The binder covers a largely helical patch on a response regulator receiver domain-containing protein from Bacteroidota. Acidic side chains cluster at one end of this patch, aromatic and aliphatic ones fill the middle, and lysines line the far edge. The binder is an antibody Fv. Every structure and outcome here comes from computational prediction, with no experimental measurement behind it.

Target sequence: MKRKLNSILLVDDDPDDNFYHQIVINKMNMVNQIDIAANGIEALAYLKKEECVAPDIIFLDLNMPKMNGWEFLEEYKHLGISVKAKVLIVILTTSANPDDIKRAKEIEDVTGFETKPLTKELLREILEQHFQDYL

Starting Fv: VH: EVQLVESGGGLVQPGGSLRLSCAASGFTDDDLYFHWVRQAPGKGLEWVASIYDDLGEIYYADSVKGRFTISADTSKNTAYLQMNSLRAEDTAVYYCARYDFDLYSSAFAYWGQGTLVTVSS VL: DIQMTQSPSSLSASVGDRVTITCRASQSIRNKLAWYQQKPGKAPKLLIYSASTLQSGVPSRFSGSRSGTDFTLTISSLQPEDFATYYCQQVYSPYLFTFGQGTKVEIK

Computed backbone of the complex, before any changes:
Amino acid sequence: MKRKLNSILLVDDDPDDNFYHQIVINKMNMVNQIDIAANGIEALAYLKKEECVAPDIIFLDLNMPKMNGWEFLEEYKHLGISVKAKVLIVILTTSANPDDIKRAKEIEDVTGFETKPLTKELLREILEQHFQDYL
Amino acid sequence: EVQLVESGGGLVQPGGSLRLSCAASGFTDDDLYFHWVRQAPGKGLEWVASIYDDLGEIYYADSVKGRFTISADTSKNTAYLQMNSLRAEDTAVYYCARYDFDLYSSAFAYWGQGTLVTVSS
Amino acid sequence: DIQMTQSPSSLSASVGDRVTITCRASQSIRNKLAWYQQKPGKAPKLLIYSASTLQSGVPSRFSGSRSGTDFTLTISSLQPEDFATYYCQQVYSPYLFTFGQGTKVEIK
Repeated sequence: MKRKLNSILLVDDDPDDNFYHQIVINKMNMVNQIDIAANGIEALAYLKKEECVAPDIIFLDLNMPKMNGWEFLEEYKHLGISVKAKVLIVILTTSANPDDIKRAKEIEDVTGFETKPLTKELLREILEQHFQDYL
Repeated sequence: EVQLVESGGGLVQPGGSLRLSCAASGFTDDDLYFHWVRQAPGKGLEWVASIYDDLGEIYYADSVKGRFTISADTSKNTAYLQMNSLRAEDTAVYYCARYDFDLYSSAFAYWGQGTLVTVSS
Repeated sequence: DIQMTQSPSSLSASVGDRVTITCRASQSIRNKLAWYQQKPGKAPKLLIYSASTLQSGVPSRFSGSRSGTDFTLTISSLQPEDFATYYCQQVYSPYLFTFGQGTKVEIK
């Protein structure tokens, strides 16, 4: 890549998925920093930090304790433009439920809906579609 | 084809040291992700240590923390297990293992044949 | 810490028998469980990962299933080469891997 992404935020309570996904992303040598939030509450706290530079991509799991992915998206829509302006949200979940896919397409803040696992091929597609100037 | 080859086992007195090696070959990338698993004679499998070199992360089982050190050498595609302050209960066959990235699972898909460490006075 | 309780510790069976081995996790590990076969003097061999996915080259008589925190390895029709020790392993926590105690399958 000519230019690396600044950061990616993984929002997922599954430690094995977070661990595996960090390895996949690092193998692509595509980003300077990967951060993890274990649920929607932690993700919102991350985004609301005074010193936060918004991540380039959020990979959002739907099924999490305390605040699930849908509840996170409801709160996320009320965040200010300075937080949201450059963030790509991709739902990444174990379910390919047609109702969930339809619901995700109706949410303006959501860019994509994908099933686990996060693969090198999926990451390459995201870079080609949304970060072509970085290639 | 993927191969893992352990070496460095042997007979050592309690309180002694040994260094095990695990040489990897046939991987499609240079990632140094290694696990050490041991099996005492007639006993089950016990995870010992893991290194995820490109993440800068290392983990140990409580039974070996402070005595064992795992490391990796990228230029040789080799992991090491430095075992200090050895005890009789460390007597085991030591396997190195690695996951298969393409399975999208942390299960240990590849294993070496093991190297025997005997700690006896 | 995640404990894996495997049962039985041993069993005797005849060729052609259906064999069932169970493993219980002390907490939810989702589908993050692997099964291994080990023959005397040999390294373990991965049979099943992600609770129910068969590793390449493993015969279809092997299967895995999950019900909550209970996991089952089934051999539908035991063959002579299946006499071995079987281990489950949780891989839910990438910084602490736990094996079950093992199940020795012996010829009757």

Binder residues carry the label VH or VL and are numbered sequentially along each chain, not by an antibody numbering scheme. Unlabelled residues belong to the target. In the starting model, VL meets the acidic end around D14 and D16, while VH spreads across F19, Y20 and I23 and reaches K27. Each candidate is built on and compared with the baseline, the best design up to that point.

## Candidate 1: VH L55V

VH L55V is predicted to leave binding essentially unchanged. The leucine, in CDR-H2, rests against F19. Valine is a carbon shorter and only grazes Q22, I23 and N26. Other binder residues also cover F19, which may be why this contact can go at little cost. The baseline keeps its leucine.

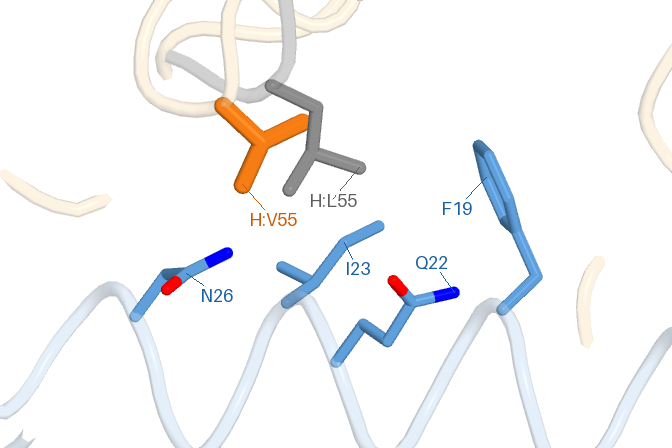
VH L55V beside F19, Q22, I23 and N26, with the old side chain in gray, the new one in orange and target residues in blue. Dashes in these pictures mark polar contacts in a single prediction; a bond that most other predictions lack is treated as absent in the text.

## Candidate 2: VH D29E + VH E57F

With VH D29E + VH E57F, predicted binding stays about level. In CDR-H1, the aspartate forms a salt bridge with K27, and the longer glutamate keeps it while also reaching K120. In CDR-H2, the glutamate at VH 57 hardly meets F19, whereas phenylalanine lies against it. Both changes look chemically sensible, yet the added contacts bring no net gain, and neither replacement is carried forward.

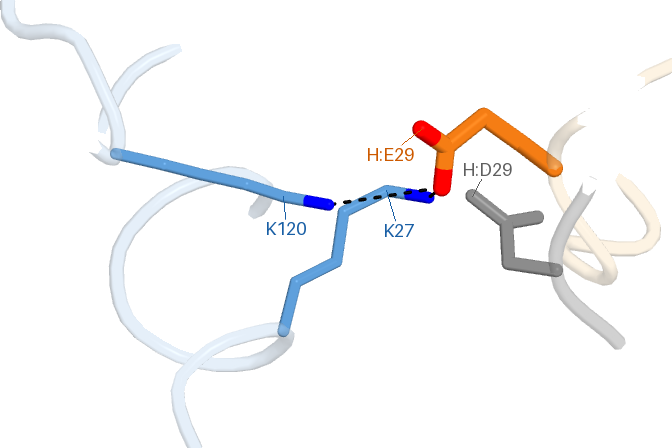
VH D29E with the target's K27 and K120.

## Candidate 3: VH D31E + VH Y104A

VH D31E + VH Y104A is predicted to diminish binding sharply. In the baseline, VH D31 leans on K27 and pairs with its charge, while VH Y104 in CDR-H3 lies across Y20, P117 and T119. The candidate cannot be placed reliably on the target, so its new contacts are unknown. Glutamate preserves the charge, but alanine removes a whole ring, making it the likelier cause, though this pair alone cannot show that. The baseline stands.

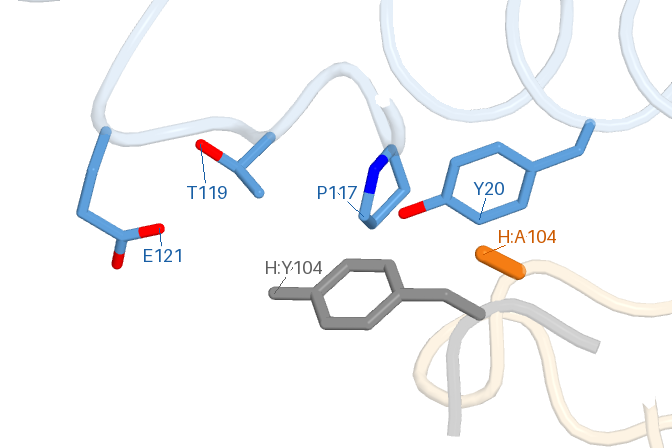
VH Y104A with Y20, P117, T119 and E121 of the target.

## Candidate 4: VH D29Q + VH F101Q

The pair VH D29Q + VH F101Q is predicted to weaken binding. Glutamine at VH 29 lacks the charge needed for the salt bridge with K27. VH F101, in CDR-H3, sits among Y20, I23, V24, K27 and K120, a largely hydrophobic setting, since lysines also offer long hydrocarbon stems. A polar amide probably suits it poorly. No dependable model of the complex emerges, and the loss cannot be assigned to either replacement. Both are dropped.

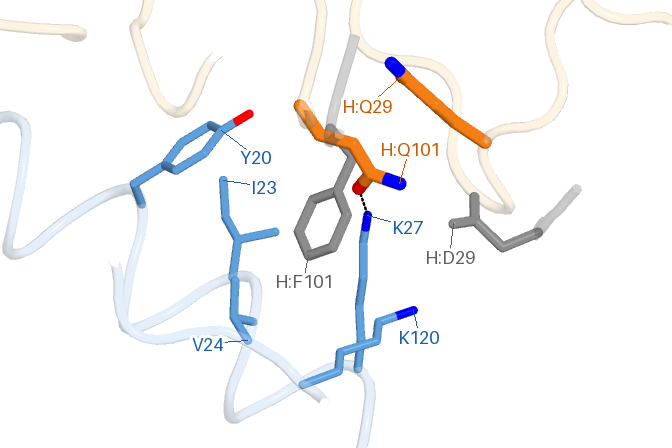
VH F101Q and VH D29Q with the target's Y20, I23, V24, K27 and K120.

## Candidate 5: VH Y104I

On its own, VH Y104I is predicted to weaken binding greatly. The tyrosine's contacts with Y20, P117 and T119 give way to an uncertain binding arrangement. Because this is a single replacement, it shows that a hydrophobic side chain is not enough here. The site appears to need the tyrosine's reach or its flat ring, which can lie against an aromatic residue and a proline in a way that branched isoleucine cannot. The tyrosine stays.

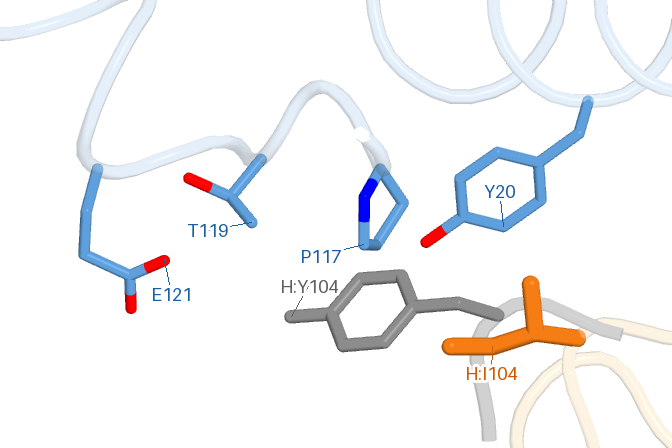
VH Y104I with Y20, P117, T119 and E121 of the target.

## Candidate 6: VL Y92M + VL P94D

Changing CDR-L3 by VL Y92M + VL P94D is predicted to diminish binding severely. VL Y92 rests on P15 and makes a backbone-to-backbone hydrogen bond with D16, and VL P94 nestles against P15 and F19. The model finds no trustworthy placement for the candidate. Methionine could in principle keep the backbone bond, but it gives up the ring. Aspartate removes the proline's rigidity and brings negative charge to a nonpolar spot beside an acidic cluster. Either could be responsible, and neither is kept.

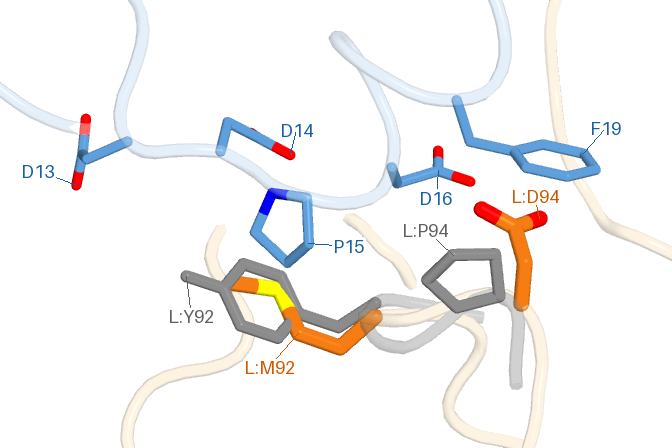
VL P94D and VL Y92M with the target's D13, D14, P15, D16 and F19.

## Candidate 7: VH L55Y + VH F101W

Predicted binding weakens with VH L55Y + VH F101W. Both replacements enlarge a side chain that already touches the target, VH L55 at F19 and VH F101 in the site between Y20 and K27. Crowding is a plausible explanation, but the resulting complex is too uncertain to show a clash or to separate the two effects. The baseline is unchanged.

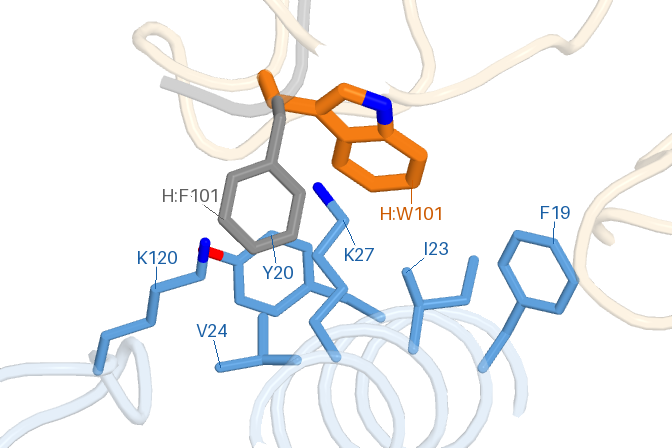
VH F101W with F19, Y20, I23, V24, K27 and K120 of the target.

## Candidate 8: VH Y33K + VL P94L

VH Y33K + VL P94L is predicted to diminish binding by a wide margin. The tyrosine in CDR-H1 lies against I23, so lysine would put a charge next to a hydrophobic surface. Leucine at VL 94 remains nonpolar, as suits P15 and F19, but is bulkier than proline and does not constrain the loop. These explanations are inferences, as the candidate has no reliable bound structure. Both replacements are discarded.

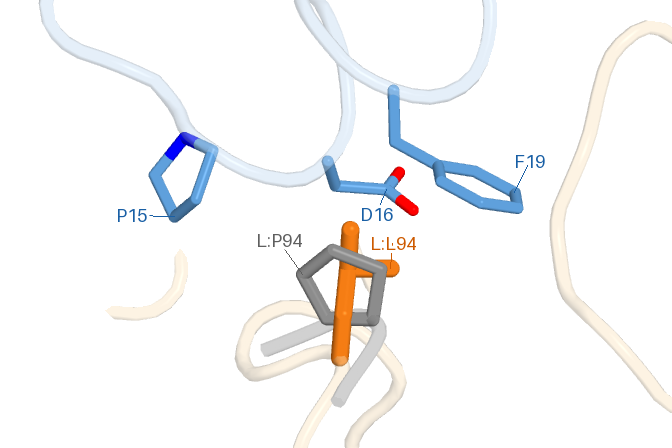
VL P94L with the target's P15, D16 and F19.

## Candidate 9: VH D31E

VH D31E alone is predicted to make little difference to binding. Glutamate keeps the salt bridge with K27 but no longer lies as closely against it, and neighbouring VH D29 loses its own bridge to that lysine. This edge evidently tolerates some rearrangement of its acidic partners. The result also points to VH Y104A as the main source of the loss in candidate 3. The baseline retains aspartate.

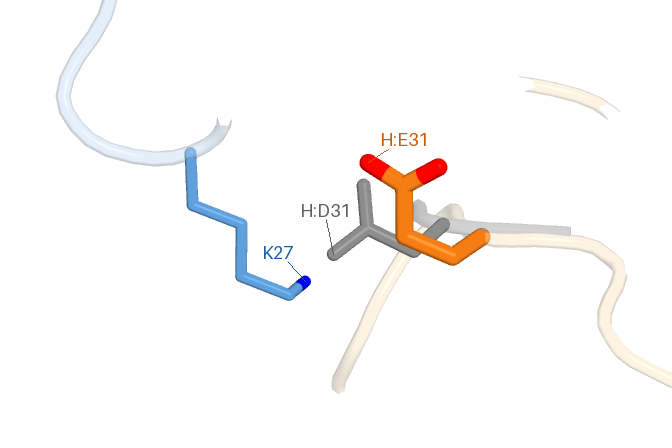
VH D31E with the target's K27.

## Candidate 10: VH Y52N + VL K32S

For VH Y52N + VL K32S, binding is predicted to hold roughly steady. The CDR-H2 tyrosine lies on F19, whereas asparagine only brushes F19 and I23. The CDR-L1 lysine forms salt bridges with D14, D16 and D17, and serine offers just a hydrogen bond to D16.

The Fv also shifts on the target. VH Y33 moves from I23 to F19, VH Y99 gains contact with F19, and VH Y104 hydrogen-bonds to D17, while VH L55 leaves F19 and VH D29 loses its bridge to K27. The new contacts may offset the lost ones, so this does not establish that the original side chains contribute nothing. The baseline stays as it is.

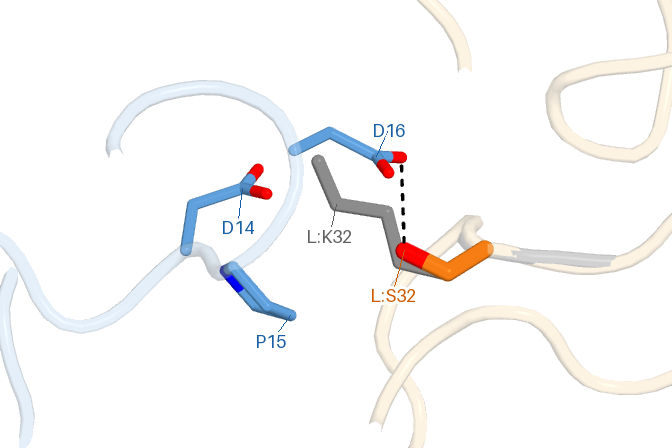
VL K32S with the target's D14, P15 and D16, the old binder being overlaid on the new pose.

## Candidate 11: VH S105T

VH S105T is predicted to strengthen binding. The serine, in CDR-H3, has no consistent contact with the target, and threonine makes only light contact with Y20. That seems too little to explain the gain. The added methyl group may help settle the loop next to VH Y104, since branching close to the backbone restricts its motion. This candidate becomes the baseline.

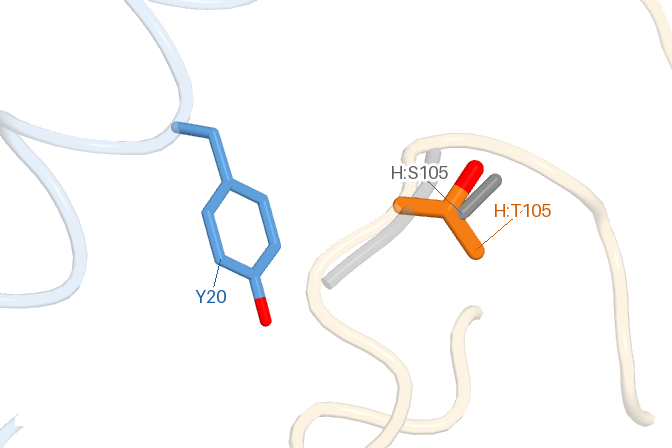
VH S105T with the target's Y20.

## Candidate 12: VH F101L + VL V91I

Adding VH F101L + VL V91I leaves predicted binding much as it was. In the current baseline, VH F101 touches Y20, I23, V24, K27 and K120, and its backbone hydrogen-bonds to Y20. Leucine retains only the packing against Y20. At VL 91 in CDR-L3, valine and isoleucine both just skim D16, while nearby VL P94 gains contact with D16 and VL Y95 with F19. A ring at VH 101 is thus not indispensable in this combination, although gains on the VL side could be masking a cost. The pair is not adopted.

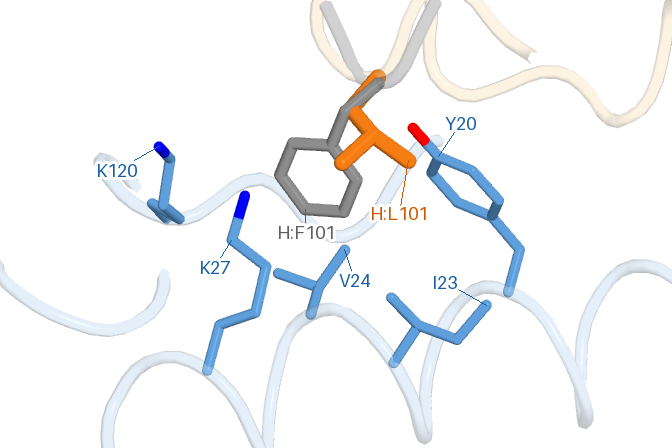
VH F101L with Y20, I23, V24, K27 and K120 of the target.

## Candidate 13: VH F101I + VH L103P

VH F101I + VH L103P is predicted to weaken binding drastically. VH L103 has no stable contact with the target, but it lies between VH F101 and VH Y104, whose backbones both hydrogen-bond to Y20. Proline there could distort the loop that presents them. Isoleucine, which branches nearer the backbone than leucine, might also fit the phenylalanine's site badly. With no credible model of the complex, these possibilities remain open, and the baseline stands.

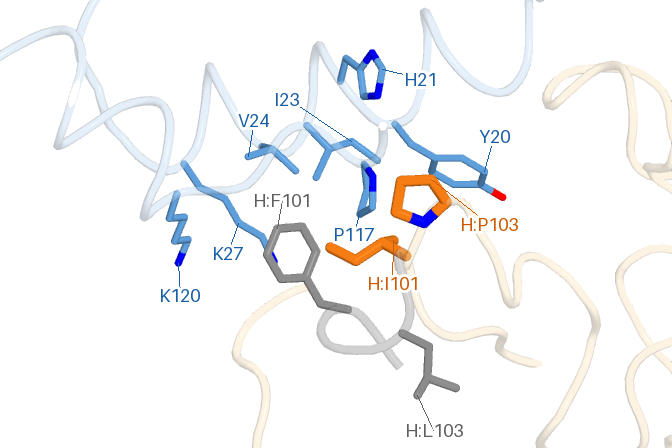
VH F101I and VH L103P with the target's Y20, H21, I23, V24, K27, P117 and K120.

## Candidate 14: VH Y33K + VH Y104S

The combination VH Y33K + VH Y104S is predicted to diminish binding heavily. Lysine again replaces the ring beside I23, and serine is far too small to span Y20, V24, P117 and T119 as VH Y104 does. The position of the Fv becomes uncertain. The outcome agrees with the other replacements at VH 104, though the lysine may share the blame. Neither is retained.

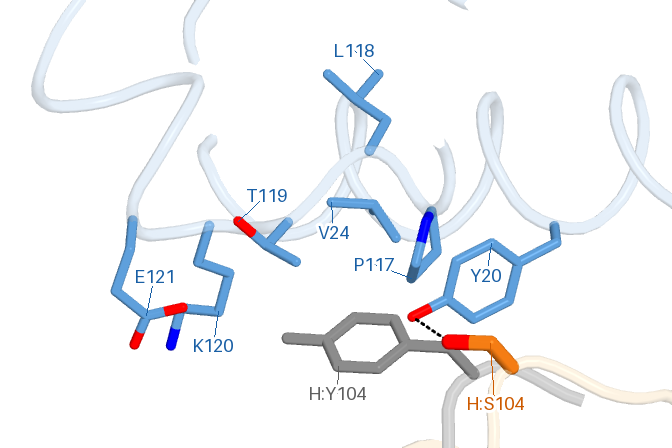
VH Y104S with Y20, V24, P117, L118, T119, K120 and E121 of the target.

## Candidate 15: VH Y33L + VH E57F

Together, VH Y33L + VH E57F are predicted to boost binding. Where the tyrosine at VH 33 meets I23, leucine meets F19. The glutamate at VH 57 has no lasting target contact in this baseline, whereas phenylalanine lies against F19 and Q22. Their neighbours move off F19: VH Y52 now touches I23 and hydrogen-bonds to N26, and VH L55 meets Q22. VL R30 loses a hydrogen bond to the backbone of N63.

The gain plausibly comes from this new nonpolar cover for F19, together with a wider hold on the helix. VH E57F brings no gain in candidate 2, with a different partner and baseline, and VH Y33L is not tested alone, so the credit belongs to the pair. Both join VH S105T in the baseline.

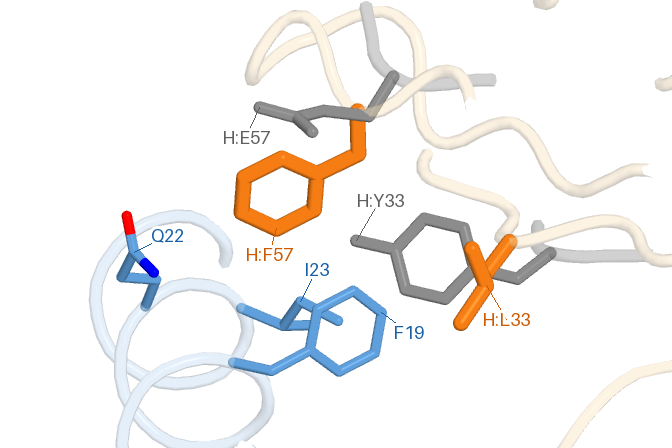
VH E57F and VH Y33L with the target's F19, Q22 and I23.

## Candidate 16: VL V91I + VL F97Y

VL V91I + VL F97Y is predicted to strengthen binding greatly. Isoleucine, like the valine it replaces, only grazes D16. The phenylalanine at VL 97, also in CDR-L3, has no regular contact with the target, and tyrosine just reaches F19. Such faint contacts do not explain so large a gain. Better support of CDR-L3 or of its junction with VH is one possibility. VL V91I also appears in the neutral candidate 12, but the backgrounds differ, so VL F97Y cannot take sole credit. Both enter the baseline.

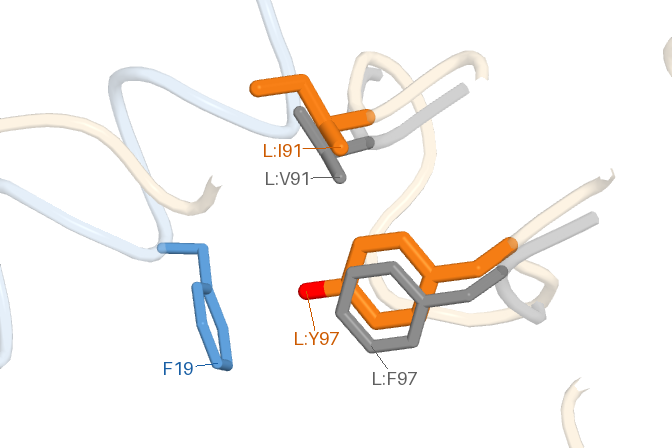
VL V91I and VL F97Y with the target's F19.

## The final design

Candidate 16 is the best design overall. It carries VH Y33L + VH E57F + VH S105T + VL V91I + VL F97Y, has a confidently modelled interface, and is predicted to bind far more strongly than the starting Fv.

Final Fv: VH: EVQLVESGGGLVQPGGSLRLSCAASGFTDDDLLFHWVRQAPGKGLEWVASIYDDLGFIYYADSVKGRFTISADTSKNTAYLQMNSLRAEDTAVYYCARYDFDLYTSAFAYWGQGTLVTVSS VL: DIQMTQSPSSLSASVGDRVTITCRASQSIRNKLAWYQQKPGKAPKLLIYSASTLQSGVPSRFSGSRSGTDFTLTISSLQPEDFATYYCQQIYSPYLYTFGQGTKVEIK

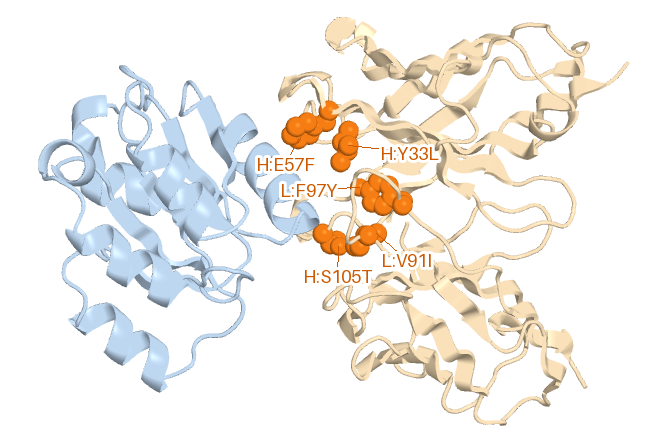
The whole final complex, with the target in pale blue, the binder in pale orange and the side chains that differ from the start as orange spheres.

## What this target wants

The predictions most clearly favor keeping tyrosine at VH 104, where it spans Y20, V24, P117 and T119. Every candidate with a smaller side chain there is predicted to bind much more weakly. Beside it, they favor threonine at VH 105 and a medium-sized hydrophobic residue at VH 101, with phenylalanine making broader contact than leucine. Glutamine, tryptophan and isoleucine at VH 101, and proline at VH 103, occur only in unfavorable pairs and are best treated with caution.

Around F19, the predictions favor nonpolar cover from VH L33 and VH F57 together, with VH Y52 and VH L55 extending along Q22, I23 and N26. Both candidates with lysine at VH 33 fare poorly, as do both that replace VL P94, though none isolates the cause. In CDR-L3, the favored arrangement keeps VL Y92 and VL P94 against P15 and adds the pair VL I91 and VL Y97.

At the edges, the best model matches charges: VL R30 and VL K32 face D13, D14, D16 and D17, while VH D29 and VH D31 face K27. These pairings tolerate some change, and an extra salt bridge need not improve predicted binding. Overall, the predictions favor preserving the hydrophobic centre and the shape of the loops that meet it, then refining the fit with uncharged replacements, even at positions that make little direct contact with the target.